The surface covered by the binder lay on a PilZ domain-containing protein from Desulfogranum marinum, where the edge of a β-strand ran beside an α-helix. The strand offered backbone hydrogen bonds, and the two elements together presented hydrophobic side chains bordered by charged ones.

The target had the sequence: MENYLQPMDRRTHDRYLIKEGEDILVDFKGDTIKGVFTVRDLSEGGLAFFADGVKGDEMCKSVHIDLVFGNHDVIFRSLVSQIVFCCDPTRYGLKFLFLSNFEKRALRVFINKYCQ

The starting design, a 63-residue minibinder, was: MSERRRRILRRIEAAERLGARVVIQRRDAAVLSFDDGSLSVVPSDPVDTVRTADEALRRAGLA

A model of the two together, with the target as the first chain:
């Protein structure tokens, strides 16, 4: 079995928990991953989310070209991401692919405002 | 929905027909990206490109 997915983002960016009282959600906007999930932590390179009741095989493998995440104030849209780990049964991680300079800077601002 | 938000949504839709992507959406602003890497911030005029990430953040109310 070829392993096309490798854990890439955990080596380069500190991860920050979401501030108390904030609710940040992620949506993959696709038939293979249905639902909106609560973001557990966020870094400049990716995020982890909580997905109770979703089987890991439904999450694994593919690149998602229309990722949306955010809160009541700021929504990032049209991001590209890849699922990079599934911590059975409830926690999943993704990395952002191909962030523009603007997106990187906007993400840093968002983390500073809404994450601990 | 306020009239400002309706104008933002209409300008987003028009820009998307011309090949723009929404990269940031806020209550009263959006940042659009074009294939050539240029940016525009609605509700400002779509033909006025924003040259830097800092100015786009400022116009979007994030900096």
């Amino acid at each position: 079995m070829e392993n096309y997915l490798q854990p890439m983002d955990r080596r380069t960016h500190d991860r920050y928990l979401i501030k108390e009282g904030e609710d940040i959600l992620v949506d993959f906007k696709g038939d293979t991953i249905k639902g909106v999930f609560t973001v557990r932590d966020l870094s400049e390179g990716g995020l982890a989310f909580f997905a109770d009741g979703v089987k890991g095989d439904e999450m694994c493998k593919s690149v998602h070209i229309d990722l949306v995440f955010g809160n009541h104030d700021v929504i990032f849209r049209s991001l590209v991401s890849q699922i990079v780990f599934c911590c059975d049964p409830t926690r999943y991680g993704l990395k952002f692919l191909f962030l523009s300079n603007f997106e990187k800077r906007a993400l840093r601002v968002f983390i500073n405002k809404y994450c601990q | 929905m306020s009239e400002r938000r309706r104008r933002i949504l209409r300008r987003i839709e028009a820009a998307e027909r011309l090949g723009a992507r929404v990269v940031i959406q806020r209550r009263d602003a959006a940042v659009l990206s074009f294939d050539d890497g240029s940016l525009s911030v609605v509700p400002s005029d779509p033909v006025d490109t924003v040259r830097t990430a800092d100015e786009a953040l400022r116009r979007a109310g994030l900096a």

All complexes were modeled, and the binding outcomes were predicted from them rather than measured. Below, residues numbered up to 63 belong to the binder and higher numbers to the target.

At the start, the binder's first strand paired with the target strand through backbone hydrogen bonds from V23 to R77 and from Q25 to I75. Binder residues V23, I24, V31, L39, A53, A56 and L57 gathered around F102 of the target helix, while salt bridges joined R21 to E103, R26 to D73 and D54 to R105. Each mutant was made from, and compared with, the best design so far, called the baseline.

The first mutant was V23K/Q25D/L62F. Besides pairing with the target strand, V23 had rested against F102 and Q25 had hydrogen-bonded to R77, while loop residue L62 only grazed V74 and V109. The combination was predicted to be severely damaging. No reliable complex emerged, leaving no contacts to explain the result.

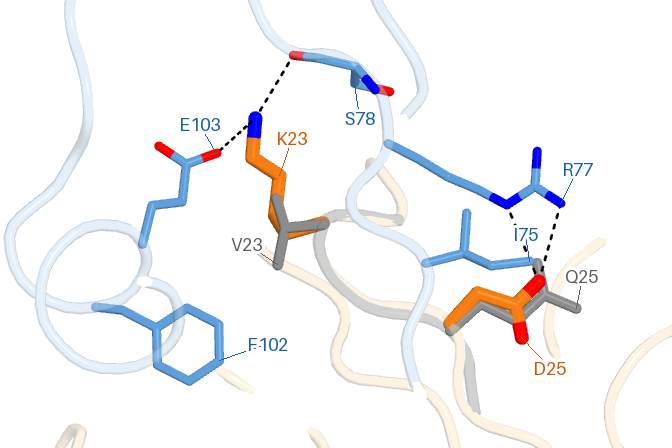
V23K/Q25D is shown near I75, R77, S78, F102 and E103, with old side chains gray, new ones orange and target residues blue. Here and below, any dashes link polar atoms that lie close in one sampled model; the text goes by what most predictions agree on, which may be fewer bonds.

I24K/D54E/L57V altered the isoleucine lying against V74, F76, F102 and A106, the aspartate paired with R105, and the leucine touching F102, R105 and A106. By the model, this mutant was far less likely to bind. It could not be placed with confidence. Burying a lysine among hydrophobic groups was a plausible cost, although the helix mutations may have contributed.

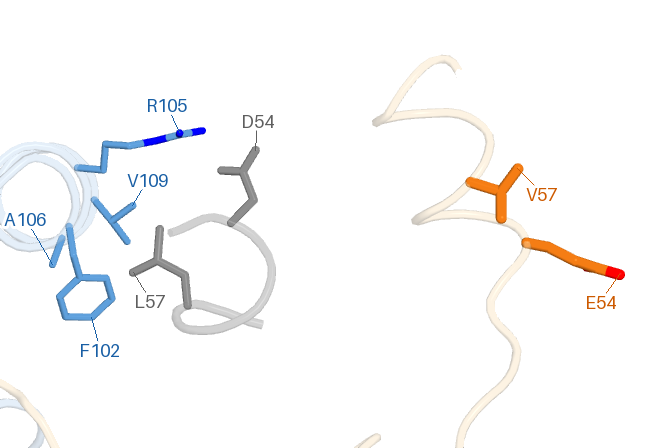
D54E/L57V is overlaid on the baseline pose beside target F102, R105, A106 and V109.

In Q25R/A56K/L62S, the residues replaced had bonded to I75 and R77, touched F102, and brushed V74 and V109, respectively. Heavy damage was predicted, and the binding arrangement was uncertain. An arginine might have been repelled by R77, and a lysine might have been too long and polar for the space beside F102.

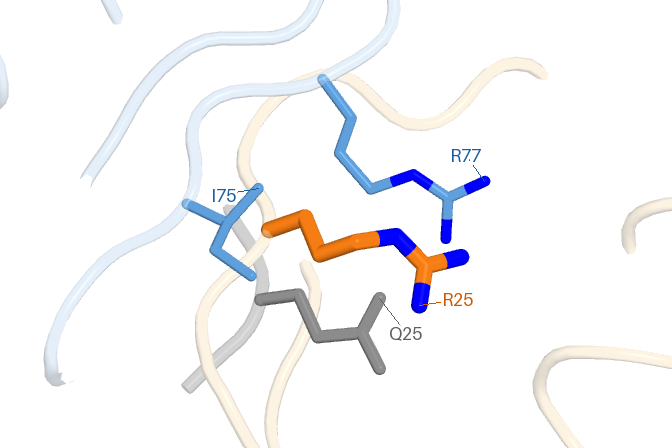
Q25R is superimposed on the baseline pose near target I75 and R77.

I24L/P46G/L62F changed the isoleucine at the hydrophobic center, a loop proline with no lasting target contact, and the leucine that scarcely reached V74 and V109. It was predicted to be advantageous and became the baseline. L24 kept V74, F76 and F102 but lost A106, F62 lay against V74, V109, F110 and K113, and R26 now also leaned on V74. The aromatic ring probably filled space between the target's strand and helix that leucine had left open, though the three mutations were not tested separately.

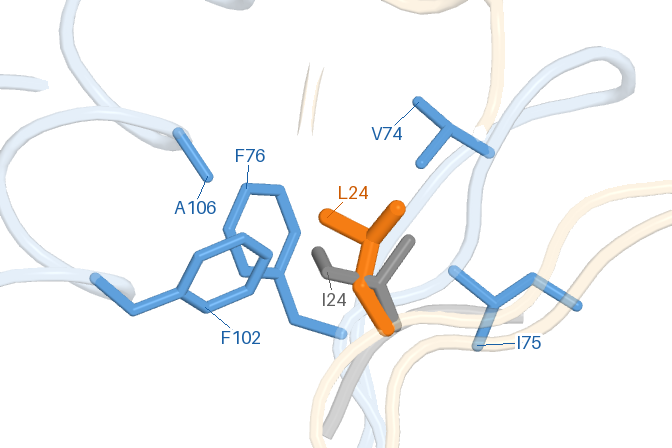
I24L is shown among target V74, I75, F76, F102 and A106.

Next came R27Y/L39Q/A56L. R27 had made only glancing contact with D73, whereas L39 and A56 both flanked F102. The model found this mutant much less likely to bind than the new baseline and gave no dependable complex. A polar amide on one side of F102 and extra bulk on another may have spoiled the pocket around its ring.

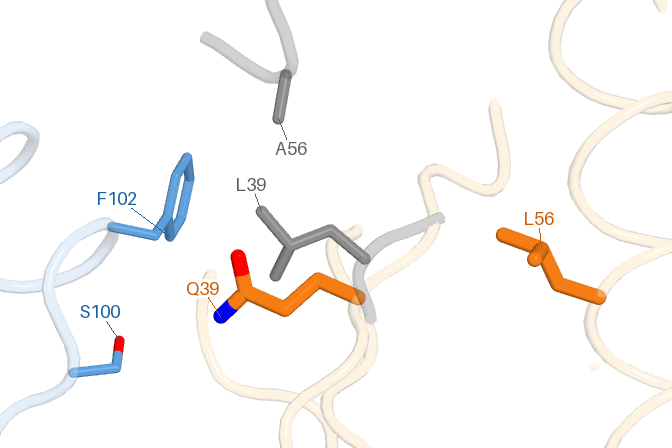
L39Q/A56L is shown beside target S100 and F102.

Q25E/R26T/F62L replaced the glutamine contacting I75 and R77, the arginine holding D73 and V74, and the phenylalanine spanning strand and helix. The prediction was that these mutations were damaging. E25 kept the backbone bond and formed a salt bridge with R77, but T26 hardly reached D73 or V74, and L62 lacked the contacts with F110 and K113. Those losses apparently outweighed the new charge pair.

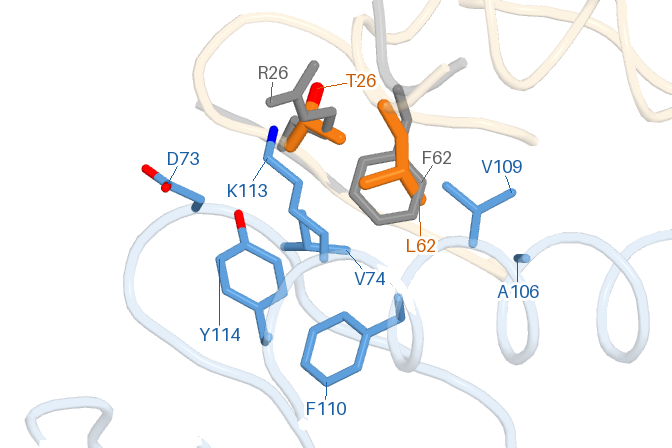
R26T/F62L appears with target residues including D73, V74, V109, F110 and K113.

L24M/V31I/F62L involved the same phenylalanine, along with L24, which touched V74, F76 and F102, and V31, which touched F102. Binding was less likely, by the model. I31 still met F102, but M24 lost F76 and L62 retained only V74. Two setbacks sharing F62L suggested that the ring was useful, although both included other mutations.

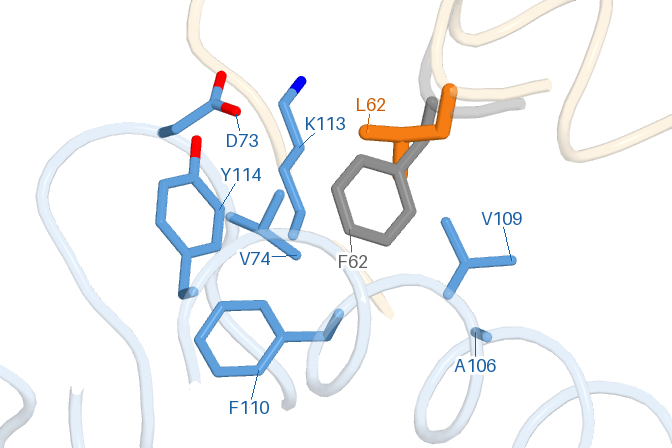
F62L is shown against target residues including V74, V109, F110 and K113.

V23N/Q25Y/V31W changed both residues whose backbones paired with R77 and I75, together with the second-strand valine beside F102. This set was predicted to be highly damaging, and no convincing complex was found. Tryptophan may have crowded F102, while asparagine, which favors strands less than valine does, may have unsettled the pairing.

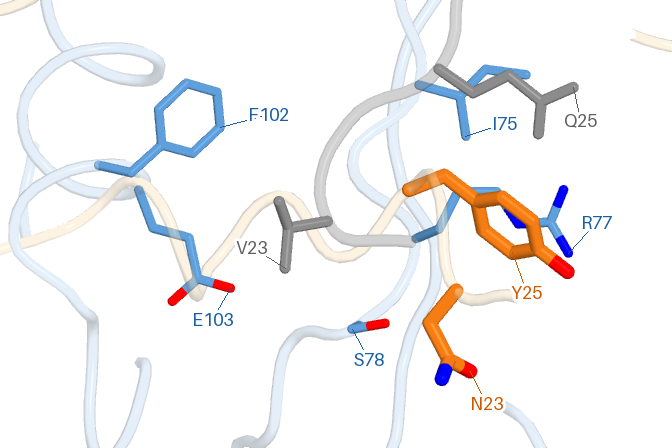
V23N/Q25Y is overlaid on the baseline pose near target I75, R77, S78, F102 and E103.

In L24K/A53V/D54H, the old leucine had contacted V74, F76 and F102, the alanine F102 and R105, and the aspartate the charge of R105. The mutant was far less likely to bind, by the model, and had no well-defined position on the target. As before, lysine at position 24 probably suited its nonpolar surroundings poorly, and histidine was unlikely to replace the negative charge facing R105.

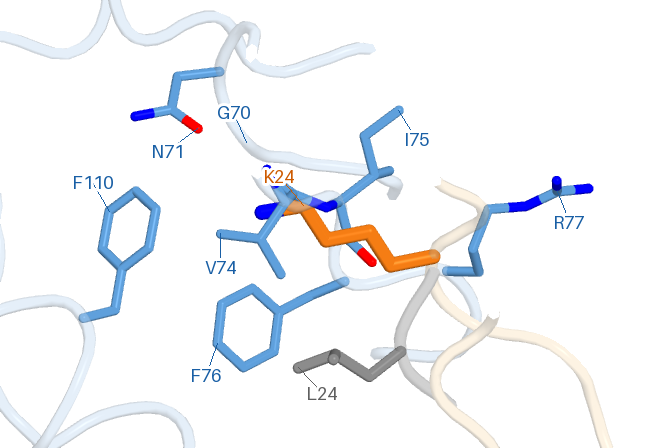
L24K is superimposed on the baseline pose among target residues including V74, I75, F76 and F110.

V23K/Q25D/A63L replaced the valine against F102, the glutamine against R77, and the terminal alanine, which just reached V109. By the model, this mutant was more likely to bind, and it was carried forward as the baseline. With the strand pairing intact, K23 lay along F102 and E103, formed a salt bridge with E103 and hydrogen-bonded to the backbone of S78. D25 made a salt bridge with R77, and L63 settled against V109. Elsewhere, L24 lost F76, and R26 no longer sat near the like charge of K113.

Complementary charges and added hydrophobic contact offered a likely explanation. Yet V23K/Q25D had fared badly in the first mutant, which differed from this one only in lacking I24L, P46G and A63L. The fate of the pair thus seemed to depend on the surrounding sequence.

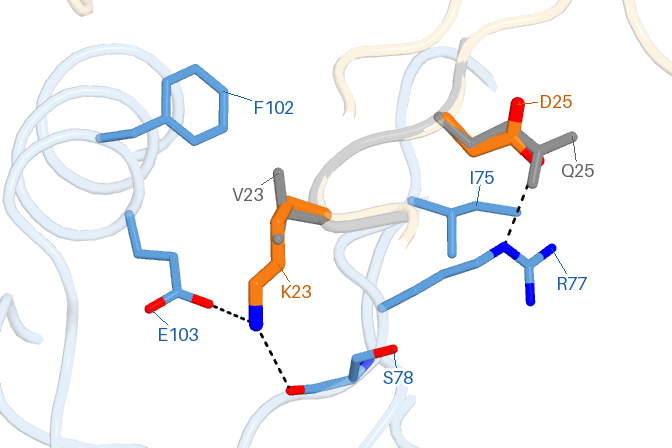
V23K/Q25D is shown with target I75, R77, S78, F102 and E103.

D25Q/L57V/L63Q exchanged the aspartate paired with R77, the leucine on F102, R105 and A106, and the leucine on V109. The predicted effect was strongly damaging. Q25 kept only its backbone bond, V57 lost A106, and Q63 merely brushed V109 and K113. L24 regained F76 and A53 reached N101, but R26 was again close to K113. The missing salt bridge and thinner hydrophobic packing probably acted together.

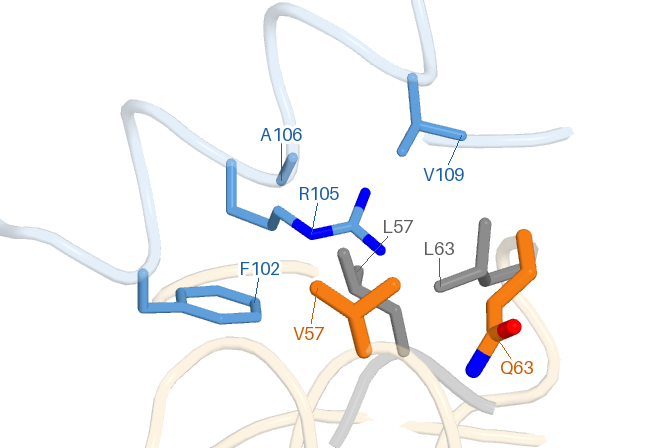
L57V/L63Q appears beside target F102, R105, A106 and V109.

D25N/V31E/A56I altered the charge partner of R77 and two small residues lining the F102 pocket. Binding became much less likely, by the model, with no trustworthy arrangement to inspect. Asparagine could not supply a salt bridge, and a carboxylate and a bulkier branched side chain may both have been hard to accommodate around F102.

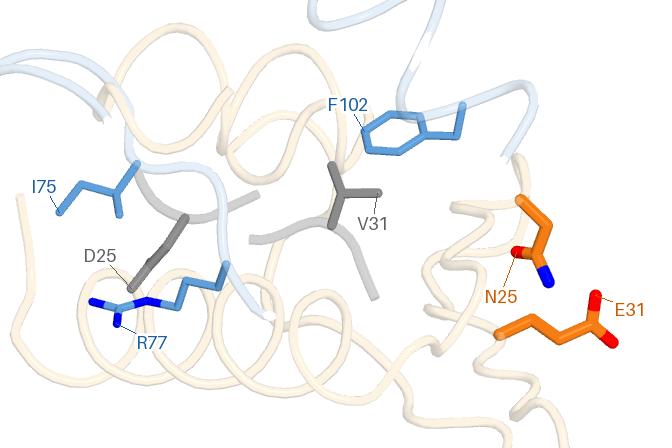
D25N/V31E is overlaid on the baseline pose near target I75, R77 and F102.

All three residues replaced in L24M/V31F/A53M had touched F102, with L24 also meeting V74 and A53 meeting R105. The mutations were predicted to be very damaging, and the binder could not be reliably positioned. Because an earlier mutant with M24 had still formed a modeled complex, overfilling at positions 31 and 53 seemed the likelier cause.

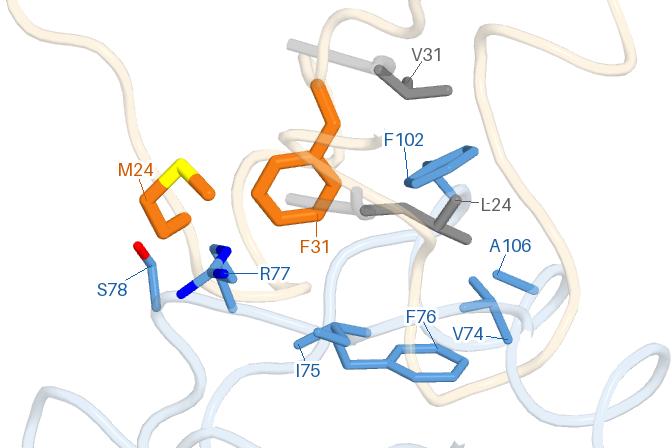
L24M/V31F is superimposed on the baseline pose among target residues including V74, F76, F102 and A106.

L24Y/L39F/D54T substituted two leucines bordering F102 and the aspartate facing R105. The model made this mutant far less likely to bind and yielded no credible complex. Two added aromatic rings may have taken up room needed by the target's own ring, while threonine offered R105 no opposite charge.

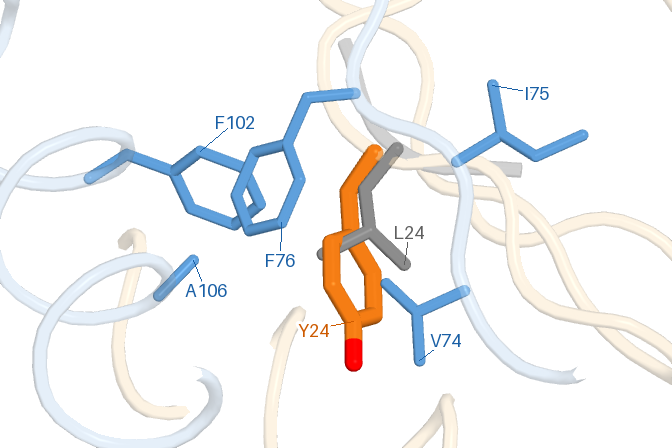
L24Y is shown with target V74, I75, F76, F102 and A106.

K23A/V31L/D54K changed the lysine engaging R77, S78, F102 and E103, the valine beside F102, and the partner of R105. Severe damage was predicted, and the mode of binding was unresolved. Alanine could not pair with E103, and a lysine near R105 would have turned attraction into repulsion, so poorer charge matching was a reasonable inference.

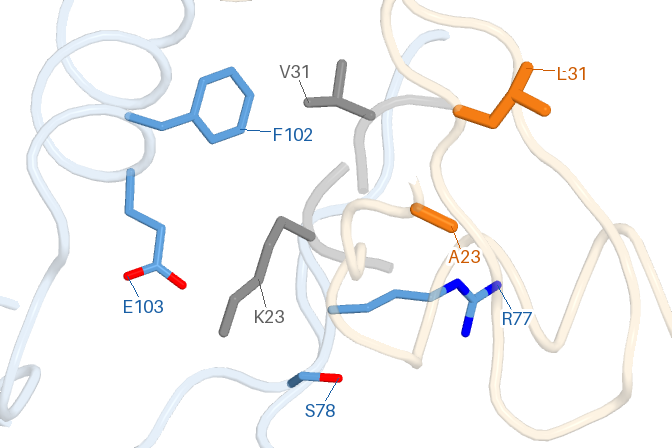
K23A/V31L is overlaid on the baseline pose near target R77, S78, F102 and E103.

In V22A/L24I/D54A, the valine had rested on R77 and bonded through its backbone to S78, the leucine had touched V74 and F102, and the aspartate had paired with R105. This mutant was much less likely to bind, by the model, and lacked a dependable pose. Isoleucine had fitted position 24 in the starting design, so suspicion fell more on the two alanines, which removed side-chain partners of R77 and R105.

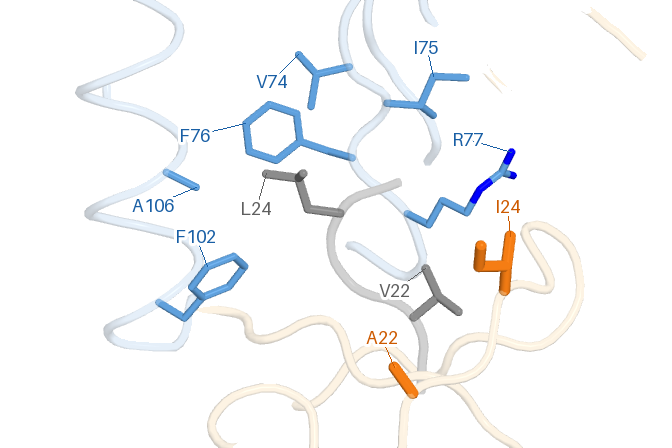
V22A/L24I is superimposed on the baseline pose with target residues including V74, F76, R77 and F102.

V22F/R26G/L63R replaced the valine against R77, the arginine holding D73 and V74, and the leucine on V109. It was predicted to be greatly damaging, with no clear placement on the target. Glycine removed the charge partner of D73 and may have loosened the strand, while the other mutations may have disturbed packing at the edges of the interface.

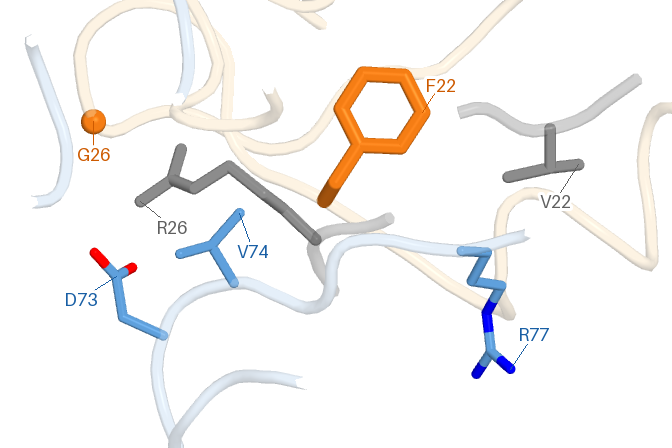
V22F/R26G is overlaid on the baseline pose beside target D73, V74 and R77.

The best design overall therefore combined I24L/P46G/L62F with V23K/Q25D/A63L. By the model, it was far more likely to bind than the starting design, and its interface was predicted with confidence.

Its sequence was: MSERRRRILRRIEAAERLGARVKLDRRDAAVLSFDDGSLSVVPSDGVDTVRTADEALRRAGFL

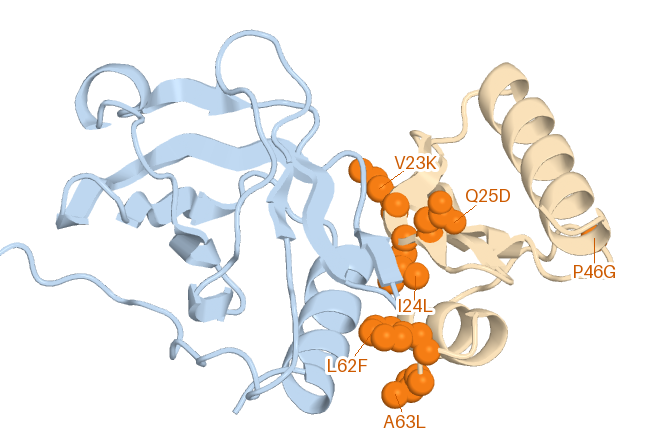
The whole final complex is shown with the target pale blue, the binder pale orange and side chains that differ from the start as orange spheres.

Taken together, the predictions favored a binder whose strand at positions 22 to 26 paired with the target backbone at I75 and R77, and whose hydrophobic residues fitted closely around F102. That pocket was best served by leucines at 24, 39 and 57, valine at 31 and alanines at 53 and 56. Valine at 22 covered R77, while phenylalanine at 62 and leucine at 63 extended the nonpolar contact across V74, V109 and F110. Around this core, the preferred charges complemented the target's: K23 faced E103, D25 faced R77, R26 faced D73 and D54 faced R105. Because mutations always came in groups, these preferences were inferred from combinations. Within that limit, the predictions argued against charged, polar or oversized side chains in the F102 pocket, against smaller ones at 57 and 62, and against removing or reversing the charges around the rim.